The target is a nuclear transport factor 2 family protein from Paenibacillus.

Target sequence: MEIQLSGMCGNSPKNKLAEDLAVALITGDTKTLTHLLTDDAAVELVGGERSPLSAVLEGSASVPELTALTVEHAISHGKIAAVSGNWVTRGGIRYAFSDHYTFATTKGTEVATARCYRIKLP

Starting minibinder sequence: SESERNMREFLRLFEKKLKRAKTPQQIINFFAKWYYRYEGRLFEPSGLSKEELAKAYVEEWERVQAAQQ

Predicted starting complex, target first:
Amino acid sequence: MEIQLSGMCGNSPKNKLAEDLAVALITGDTKTLTHLLTDDAAVELVGGERSPLSAVLEGSASVPELTALTVEHAISHGKIAAVSGNWVTRGGIRYAFSDHYTFATTKGTEVATARCYRIKLP
Amino acid sequence: SESERNMREFLRLFEKKLKRAKTPQQIINFFAKWYYRYEGRLFEPSGLSKEELAKAYVEEWERVQAAQQ
Repeated sequence: MEIQLSGMCGNSPKNKLAEDLAVALITGDTKTLTHLLTDDAAVELVGGERSPLSAVLEGSASVPELTALTVEHAISHGKIAAVSGNWVTRGGIRYAFSDHYTFATTKGTEVATARCYRIKLP
Repeated sequence: SESERNMREFLRLFEKKLKRAKTPQQIINFFAKWYYRYEGRLFEPSGLSKEELAKAYVEEWERVQAAQQ
């Protein structure tokens, strides 16, 4: 699997955290998720389920294999972050994603909510 | 040891969660976070499965709730 990051997080810890969270959610990195999500976090797949932390962590072991993941943008302002990009599954199916996060506090060290748009591409 | 320090921190935070949690799901989420953070190793000395541990911590929360009646 090849991962390309945005290269745009510079000296912004909040942008980097958001980028890392998007990668962890998409690739099923449960250990990283436990550091970046609050214990009362909710993760919503828009048009799908809204999951508590325990379900997110349980589900991480069953994510599909990817051949590529690209983060195009990771930005933040105040308590809000947004991350966009695309991935390709082993079967050649392509997805665009747009994730929207709310940090638990203005320190921006943990995310309390995630709303994730996942769009299958032709 | 590092494992003993991490367990002490978990227990300290769990005591706070016992006072604040309003649903069993909140206990389950808290436990899952600590369980997966250390790949289950933090709880290996107990000899209990993930499911047994979650049940045990929820039961402790229930006892605390009942005692506060």

Every structure and binding outcome described here was predicted by computation, not measured.

## Candidate 1: Arg37 to His

In the binder's Arg37 to His variant, the predicted interaction with the target was greatly weakened. Arg37, on helix 2, had hydrogen-bonded to the backbone of target Thr34 and rested against that residue and His35. With histidine, no reliable binding arrangement emerged. Histidine is shorter and usually uncharged, so it probably could not replace arginine's long-reaching hydrogen-bond donor. The starting design remained the running best.

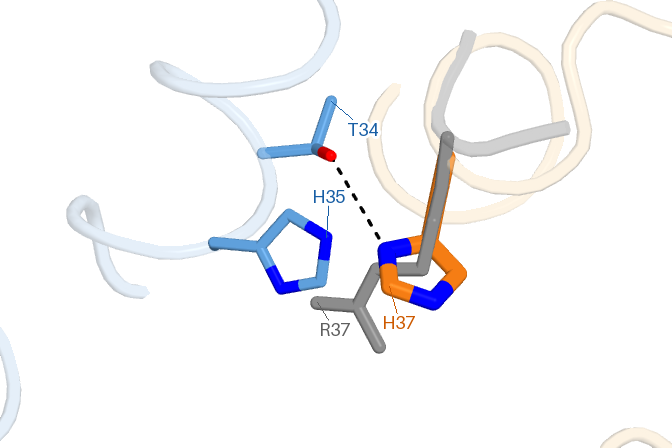
Binder Arg37 to His beside target Thr34 and His35, with the old side chain gray, the new one orange and target residues blue. These views use one predicted model apiece and draw its polar contacts as dashes; the text counts only contacts that most of the models share.

## Candidate 2: Ile28 to Lys

In silico, the Ile28 to Lys variant's affinity improved over the running best. This helix 2 position only grazed target Ser54 with either side chain, so the contacts did not explain the gain. A charged residue may have suited the edge of the interface better than a hydrophobic one. Lys28 was carried forward.

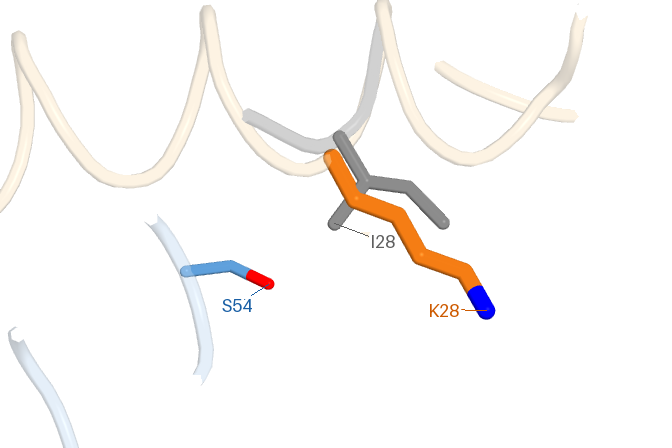
Binder Ile28 to Lys beside target Ser54.

## Candidate 3: Gln25 to Ile, Lys28 to Gln, Ala32 to Ile

When these helix 2 substitutions were modeled, the complex with the target was destabilized. Binder Gln25 had lain against target Pro52 and hydrogen-bonded to Ser54, whereas isoleucine, whose side chain cannot hydrogen-bond, made no lasting contact. Neither did binder Gln28, although Ile32 still met target Ser54.

Elsewhere, binder Asn29 lost its packing against target Leu53 and its hydrogen bonds to the backbones of Asp39 and Ser54. New contacts, including a salt bridge from binder Lys17 to target Asp40, apparently did not compensate. The candidate was dropped.

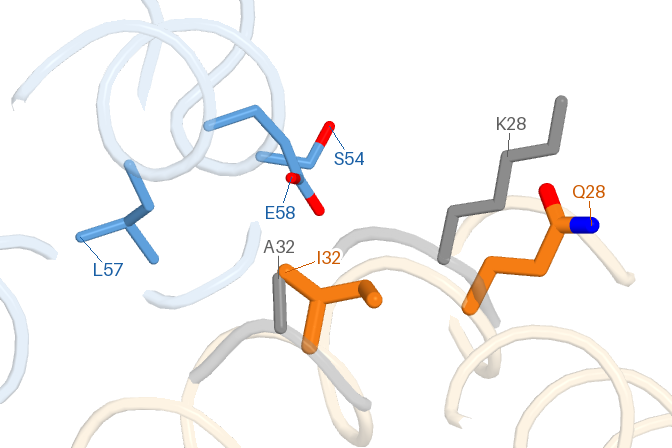
Binder Ala32 to Ile and Lys28 to Gln near target Ser54, Leu57 and Glu58.

## Candidate 4: Gln25 to Tyr, Ala32 to Leu, Tyr36 to Trp

In this variant, the computed interaction was much weaker, and the running best stood. Along helix 2, Gln25 had met target Pro52 and Ser54, Ala32 had sat against target Ser54, and Tyr36 had covered target Thr30, Leu57 and Glu58. The variant could not be placed with confidence. Every replacement added bulk, which suggested crowding, but none could be blamed individually.

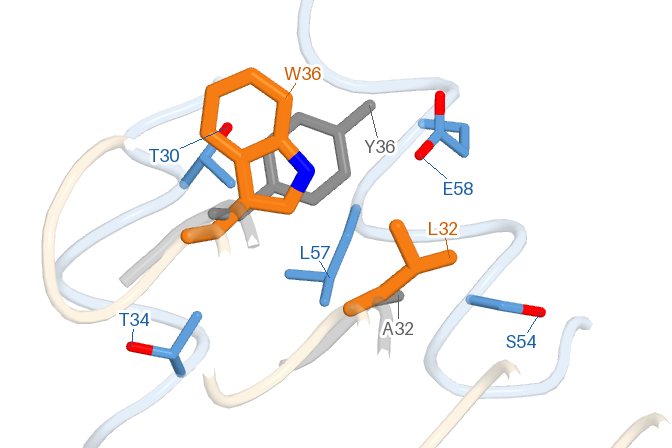
Binder Tyr36 to Trp and Ala32 to Leu near target Thr30, Thr34, Ser54, Leu57 and Glu58.

## Candidate 5: Lys17 to Thr, Asn29 to Gln, Arg37 to Asn

In silico, this variant's affinity declined sharply relative to the running best. Binder Lys17, on helix 1, had formed a salt bridge with target Asp39, which neutral threonine cannot do. Binder Asn29 and Arg37 had both hydrogen-bonded to the target's backbone. Such bonds depend on distance and angle, so lengthening one side chain and shortening the other plausibly disrupted them. No dependable complex was predicted, and nothing was kept.

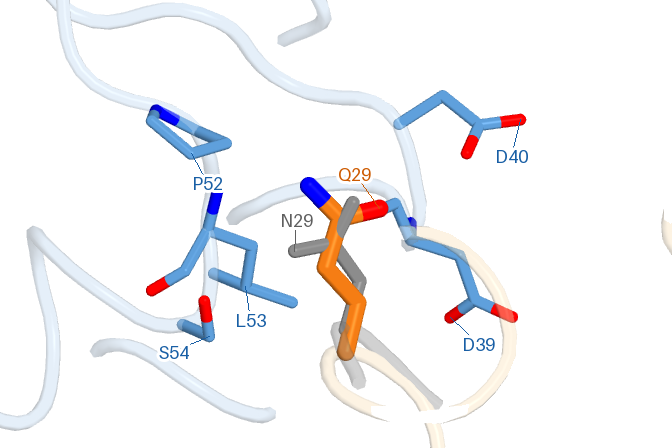
Binder Asn29 to Gln, overlaid on the earlier design's pose, near target Asp39, Asp40, Pro52, Leu53 and Ser54.

## Candidate 6: Arg63 to Lys

When Arg63 to Lys was modeled, the complex was essentially unaffected. Neither side chain at this helix 3 position engaged the target steadily, and the positive charge was conserved, consistent with the neutral result. The running best kept Arg63.

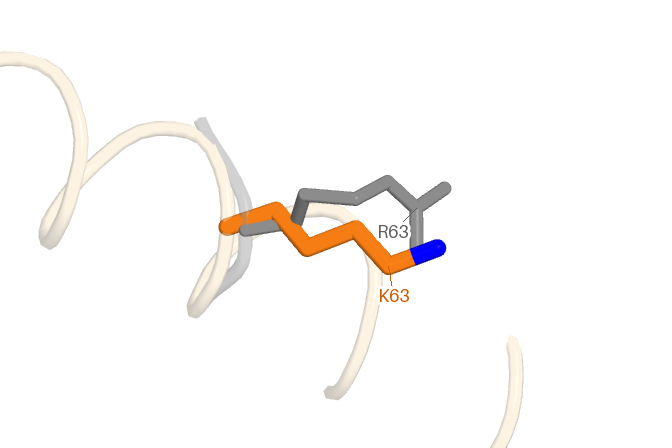
Binder Arg63 to Lys, with no target residue close enough to draw.

## Candidate 7: Lys33 to Thr

In the Lys33 to Thr variant, the predicted interaction was severely weakened. From helix 2, Lys33 had leaned on target Thr34 and formed a salt bridge with Asp39. Threonine is short, neutral and less favorable in a helix, any of which might explain why the variant found no convincing position on the target. Lys33 stayed.

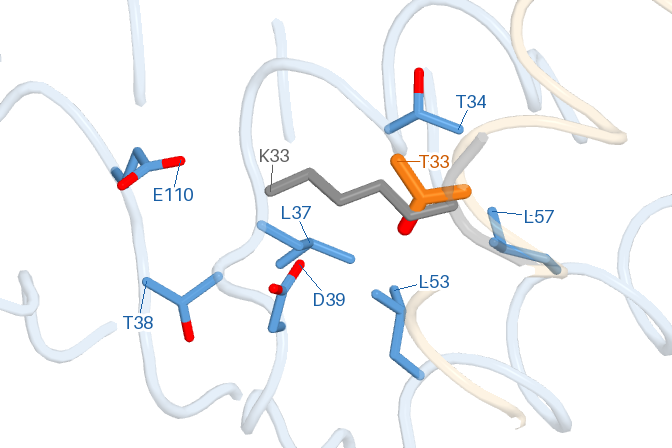
Binder Lys33 to Thr among target residues including Thr34, Leu37, Asp39 and Glu110.

## Candidate 8: Asn29 to Ser, Arg37 to Lys, Lys50 to His

This variant's computed affinity fell far below that of the running best. Binder Ser29 kept a hydrogen bond to the backbone of target Ser54 but lost Asp39 and Leu53. Binder Lys37 still lay against target Thr34 and His35, without arginine's hydrogen bonds. On helix 3, His50 only brushed target Glu58, where lysine had formed a salt bridge. Binder Lys33 also lost its salt bridge to target Asp39.

Seemingly mild substitutions had thus thinned the polar contacts across the interface, a likely reason for the decline. They were discarded.

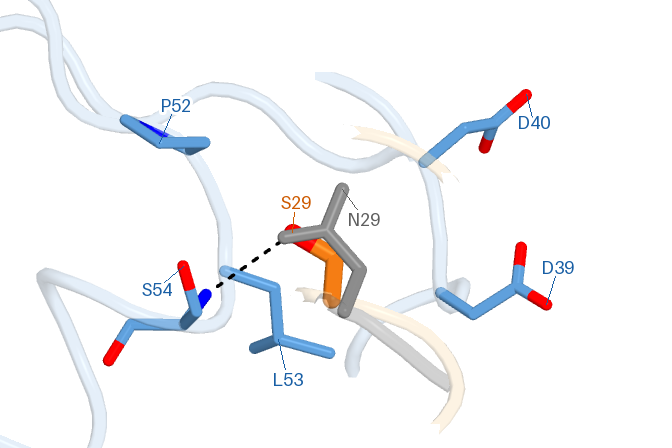
Binder Asn29 to Ser near target Asp39, Asp40, Pro52, Leu53 and Ser54.

## Candidate 9: Phe14 to Leu, Phe30 to His

When this pair was modeled, the complex was stabilized. Position 14, on helix 1, had no lasting target contact before or after. On helix 2, Phe30 had skimmed target Asp39, while histidine made no steady contact. The interface contacts offered no explanation, and neither substitution was tested alone. Both entered the running best.

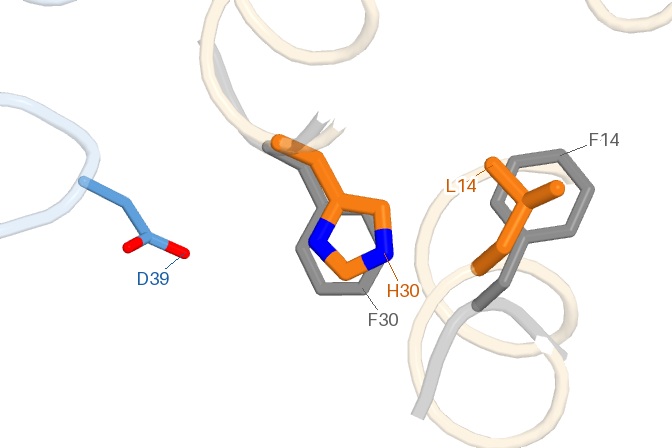
Binder Phe30 to His and Phe14 to Leu, with target Asp39.

## Candidate 10: Leu13 to Glu, Ala32 to Tyr, Ala56 to Leu

In this variant, the modeled interaction was greatly weakened. Binder Tyr32 retained alanine's contact with target Ser54 and also reached Glu58, so broader contact did not guarantee a better design. Binder positions 13 and 56, on helices 1 and 3, remained out of steady contact. The large ring may have hindered the fit, or the other substitutions may have disturbed the binder's fold. None was kept.

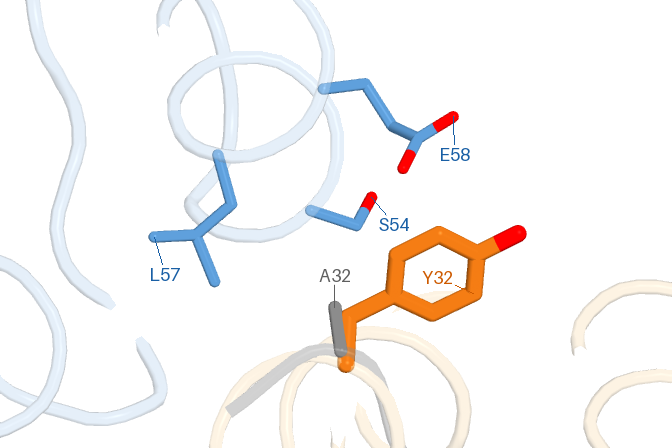
Binder Ala32 to Tyr near target Ser54, Leu57 and Glu58.

## Candidate 11: Arg5 to Glu, Leu11 to Glu, Pro45 to Gly

In silico, this variant's affinity improved over the running best. The glutamates made helix 1 more negative, and glycine allowed a loop more freedom than proline. None of these positions touched the target consistently, before or after, so direct contacts could not account for the gain. All three were carried forward as a group.

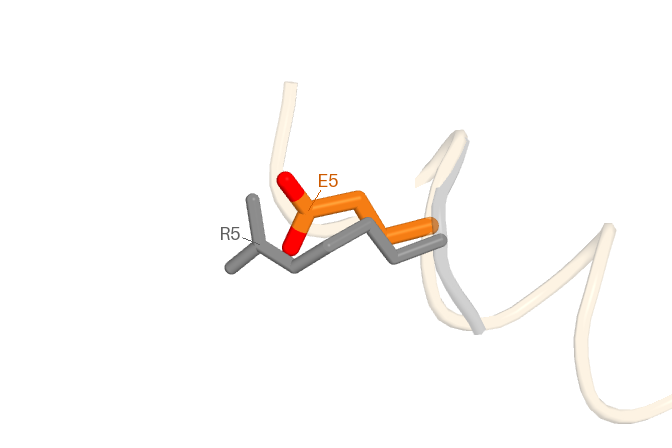
Binder Arg5 to Glu, with no target residue near enough to show.

## Candidate 12: Lys28 to Ile, Tyr36 to Gly

When these substitutions were modeled, the complex was strongly destabilized, and no trustworthy arrangement remained. Binder Tyr36 had packed against target Thr30, Leu57 and Glu58 and hydrogen-bonded to that glutamate. Glycine offers no such surface and tends to loosen helices. That loss probably mattered, although restoring binder Ile28 also undid an earlier gain. The running best was unchanged.

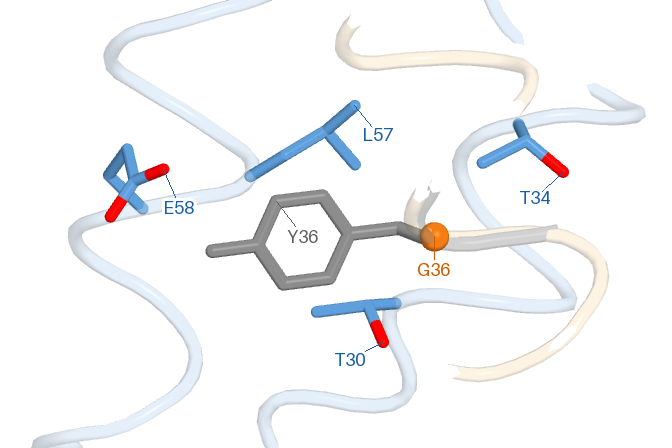
Binder Tyr36 to Gly, overlaid on the earlier design's pose, near target Thr30, Thr34, Leu57 and Glu58.

## Candidate 13: Ala32 to Tyr, Tyr35 to Val

In this helix 2 variant, the predicted interaction was far weaker. Binder Tyr32 again extended beyond target Ser54 to Glu58, and the binder shifted on the target. Binder position 35 made no steady target contact with either residue. The shift was consistent with excess bulk at position 32, though valine might also have altered the helix. The pair was rejected.

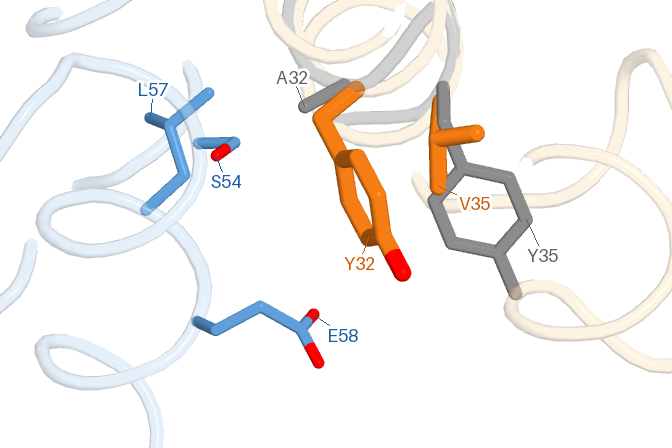
Binder Ala32 to Tyr and Tyr35 to Val, with target Ser54, Leu57 and Glu58.

## Candidate 14: Gln26 to Asp, Arg37 to Ser

In silico, this variant's affinity dropped steeply from the running best. Binder Ser37 still hydrogen-bonded to target Thr34, but lost arginine's bond to the backbone and its packing against Thr34 and His35. A small polar residue seemed insufficient there. Earlier in helix 2, Asp26 lost glutamine's faint contact with target Asp40, perhaps through charge repulsion. Neither substitution was adopted.

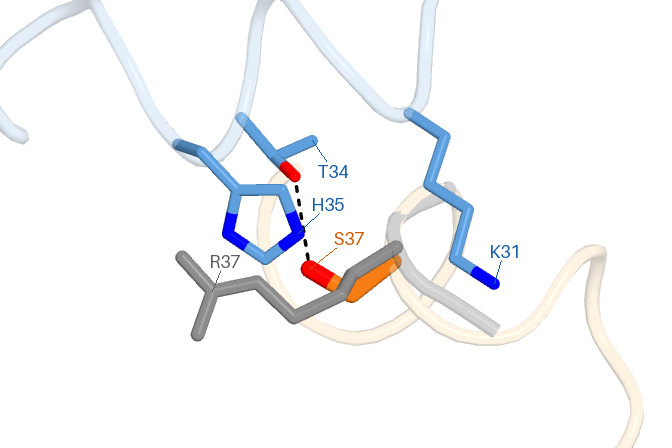
Binder Arg37 to Ser near target Lys31, Thr34 and His35.

## Candidate 15: Ala32 to Asn

When Ala32 to Asn was modeled, the complex was heavily destabilized. Alanine's methyl group had fitted against target Ser54, whereas the asparagine variant had no well-defined placement. This substitution isolated position 32 and, together with the isoleucine, leucine and tyrosine candidates, suggested that larger side chains fitted poorly there. Ala32 was retained.

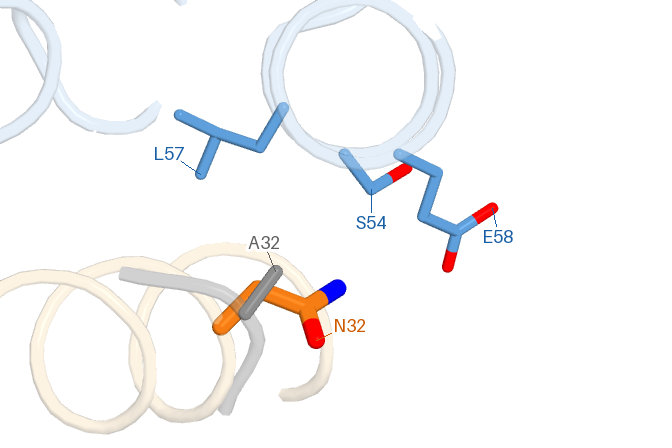
Binder Ala32 to Asn near target Ser54, Leu57 and Glu58.

## Candidate 16: Asn29 to Asp, Tyr36 to Glu

In this variant, the computed interaction was drastically weakened, leaving no credible bound structure. Aspartate lacks the amide donor of binder Asn29, which had bonded to the backbones of target Asp39 and Ser54. Glutamate replaced the binder's Tyr36 ring with a negative charge at a position facing target Glu58. Lost contacts and repulsion may both have contributed, and the pair was set aside.

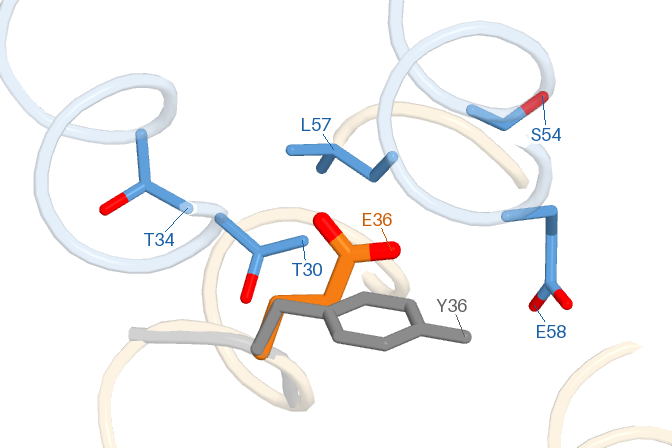
Binder Tyr36 to Glu, overlaid on the earlier design's pose, near target Thr30, Thr34, Ser54, Leu57 and Glu58.

## What the predictions favored

Candidate 11 was the overall best, predicted to bind far better than the starting design. It carried Arg5 to Glu, Leu11 to Glu, Phe14 to Leu, Ile28 to Lys, Phe30 to His and Pro45 to Gly, and its interface was modeled with confidence.

Final sequence: SESEENMREFERLLEKKLKRAKTPQQIKNHFAKWYYRYEGRLFEGSGLSKEELAKAYVEEWERVQAAQQ

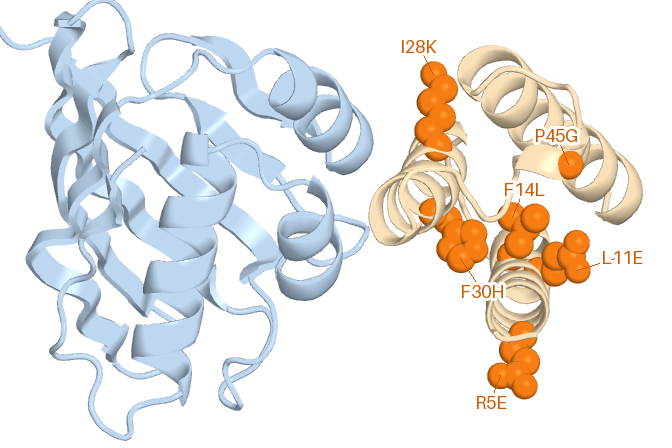
The final complex, with the target pale blue, the binder pale orange and side chains that differ from the start as orange spheres.

Binder helix 2 carried most of the interface. Single substitutions gave the clearest support for a small Ala32 against target Ser54, a long, positive Lys33 beside target Asp39, and Arg37 for hydrogen bonds to target Thr34 and packing against His35.

Combined substitutions suggested, less directly, a preference for amides at binder Gln25, facing target Pro52 and Ser54, and at binder Asn29, facing the backbones of target Asp39 and Ser54. They likewise supported binder Tyr36, a hydrogen-bonding aromatic, over target Thr30, Leu57 and Glu58, and flanking positive charges at binder Lys17 and Lys50, paired with target Asp39 and Glu58 respectively.

The predictions favored preserving these residues and seeking gains at the rim of the interface or away from it. They disfavored candidates that enlarged binder position 32, shortened positions 33 or 37, replaced Tyr36, or brought negative charge toward the target's acidic residues.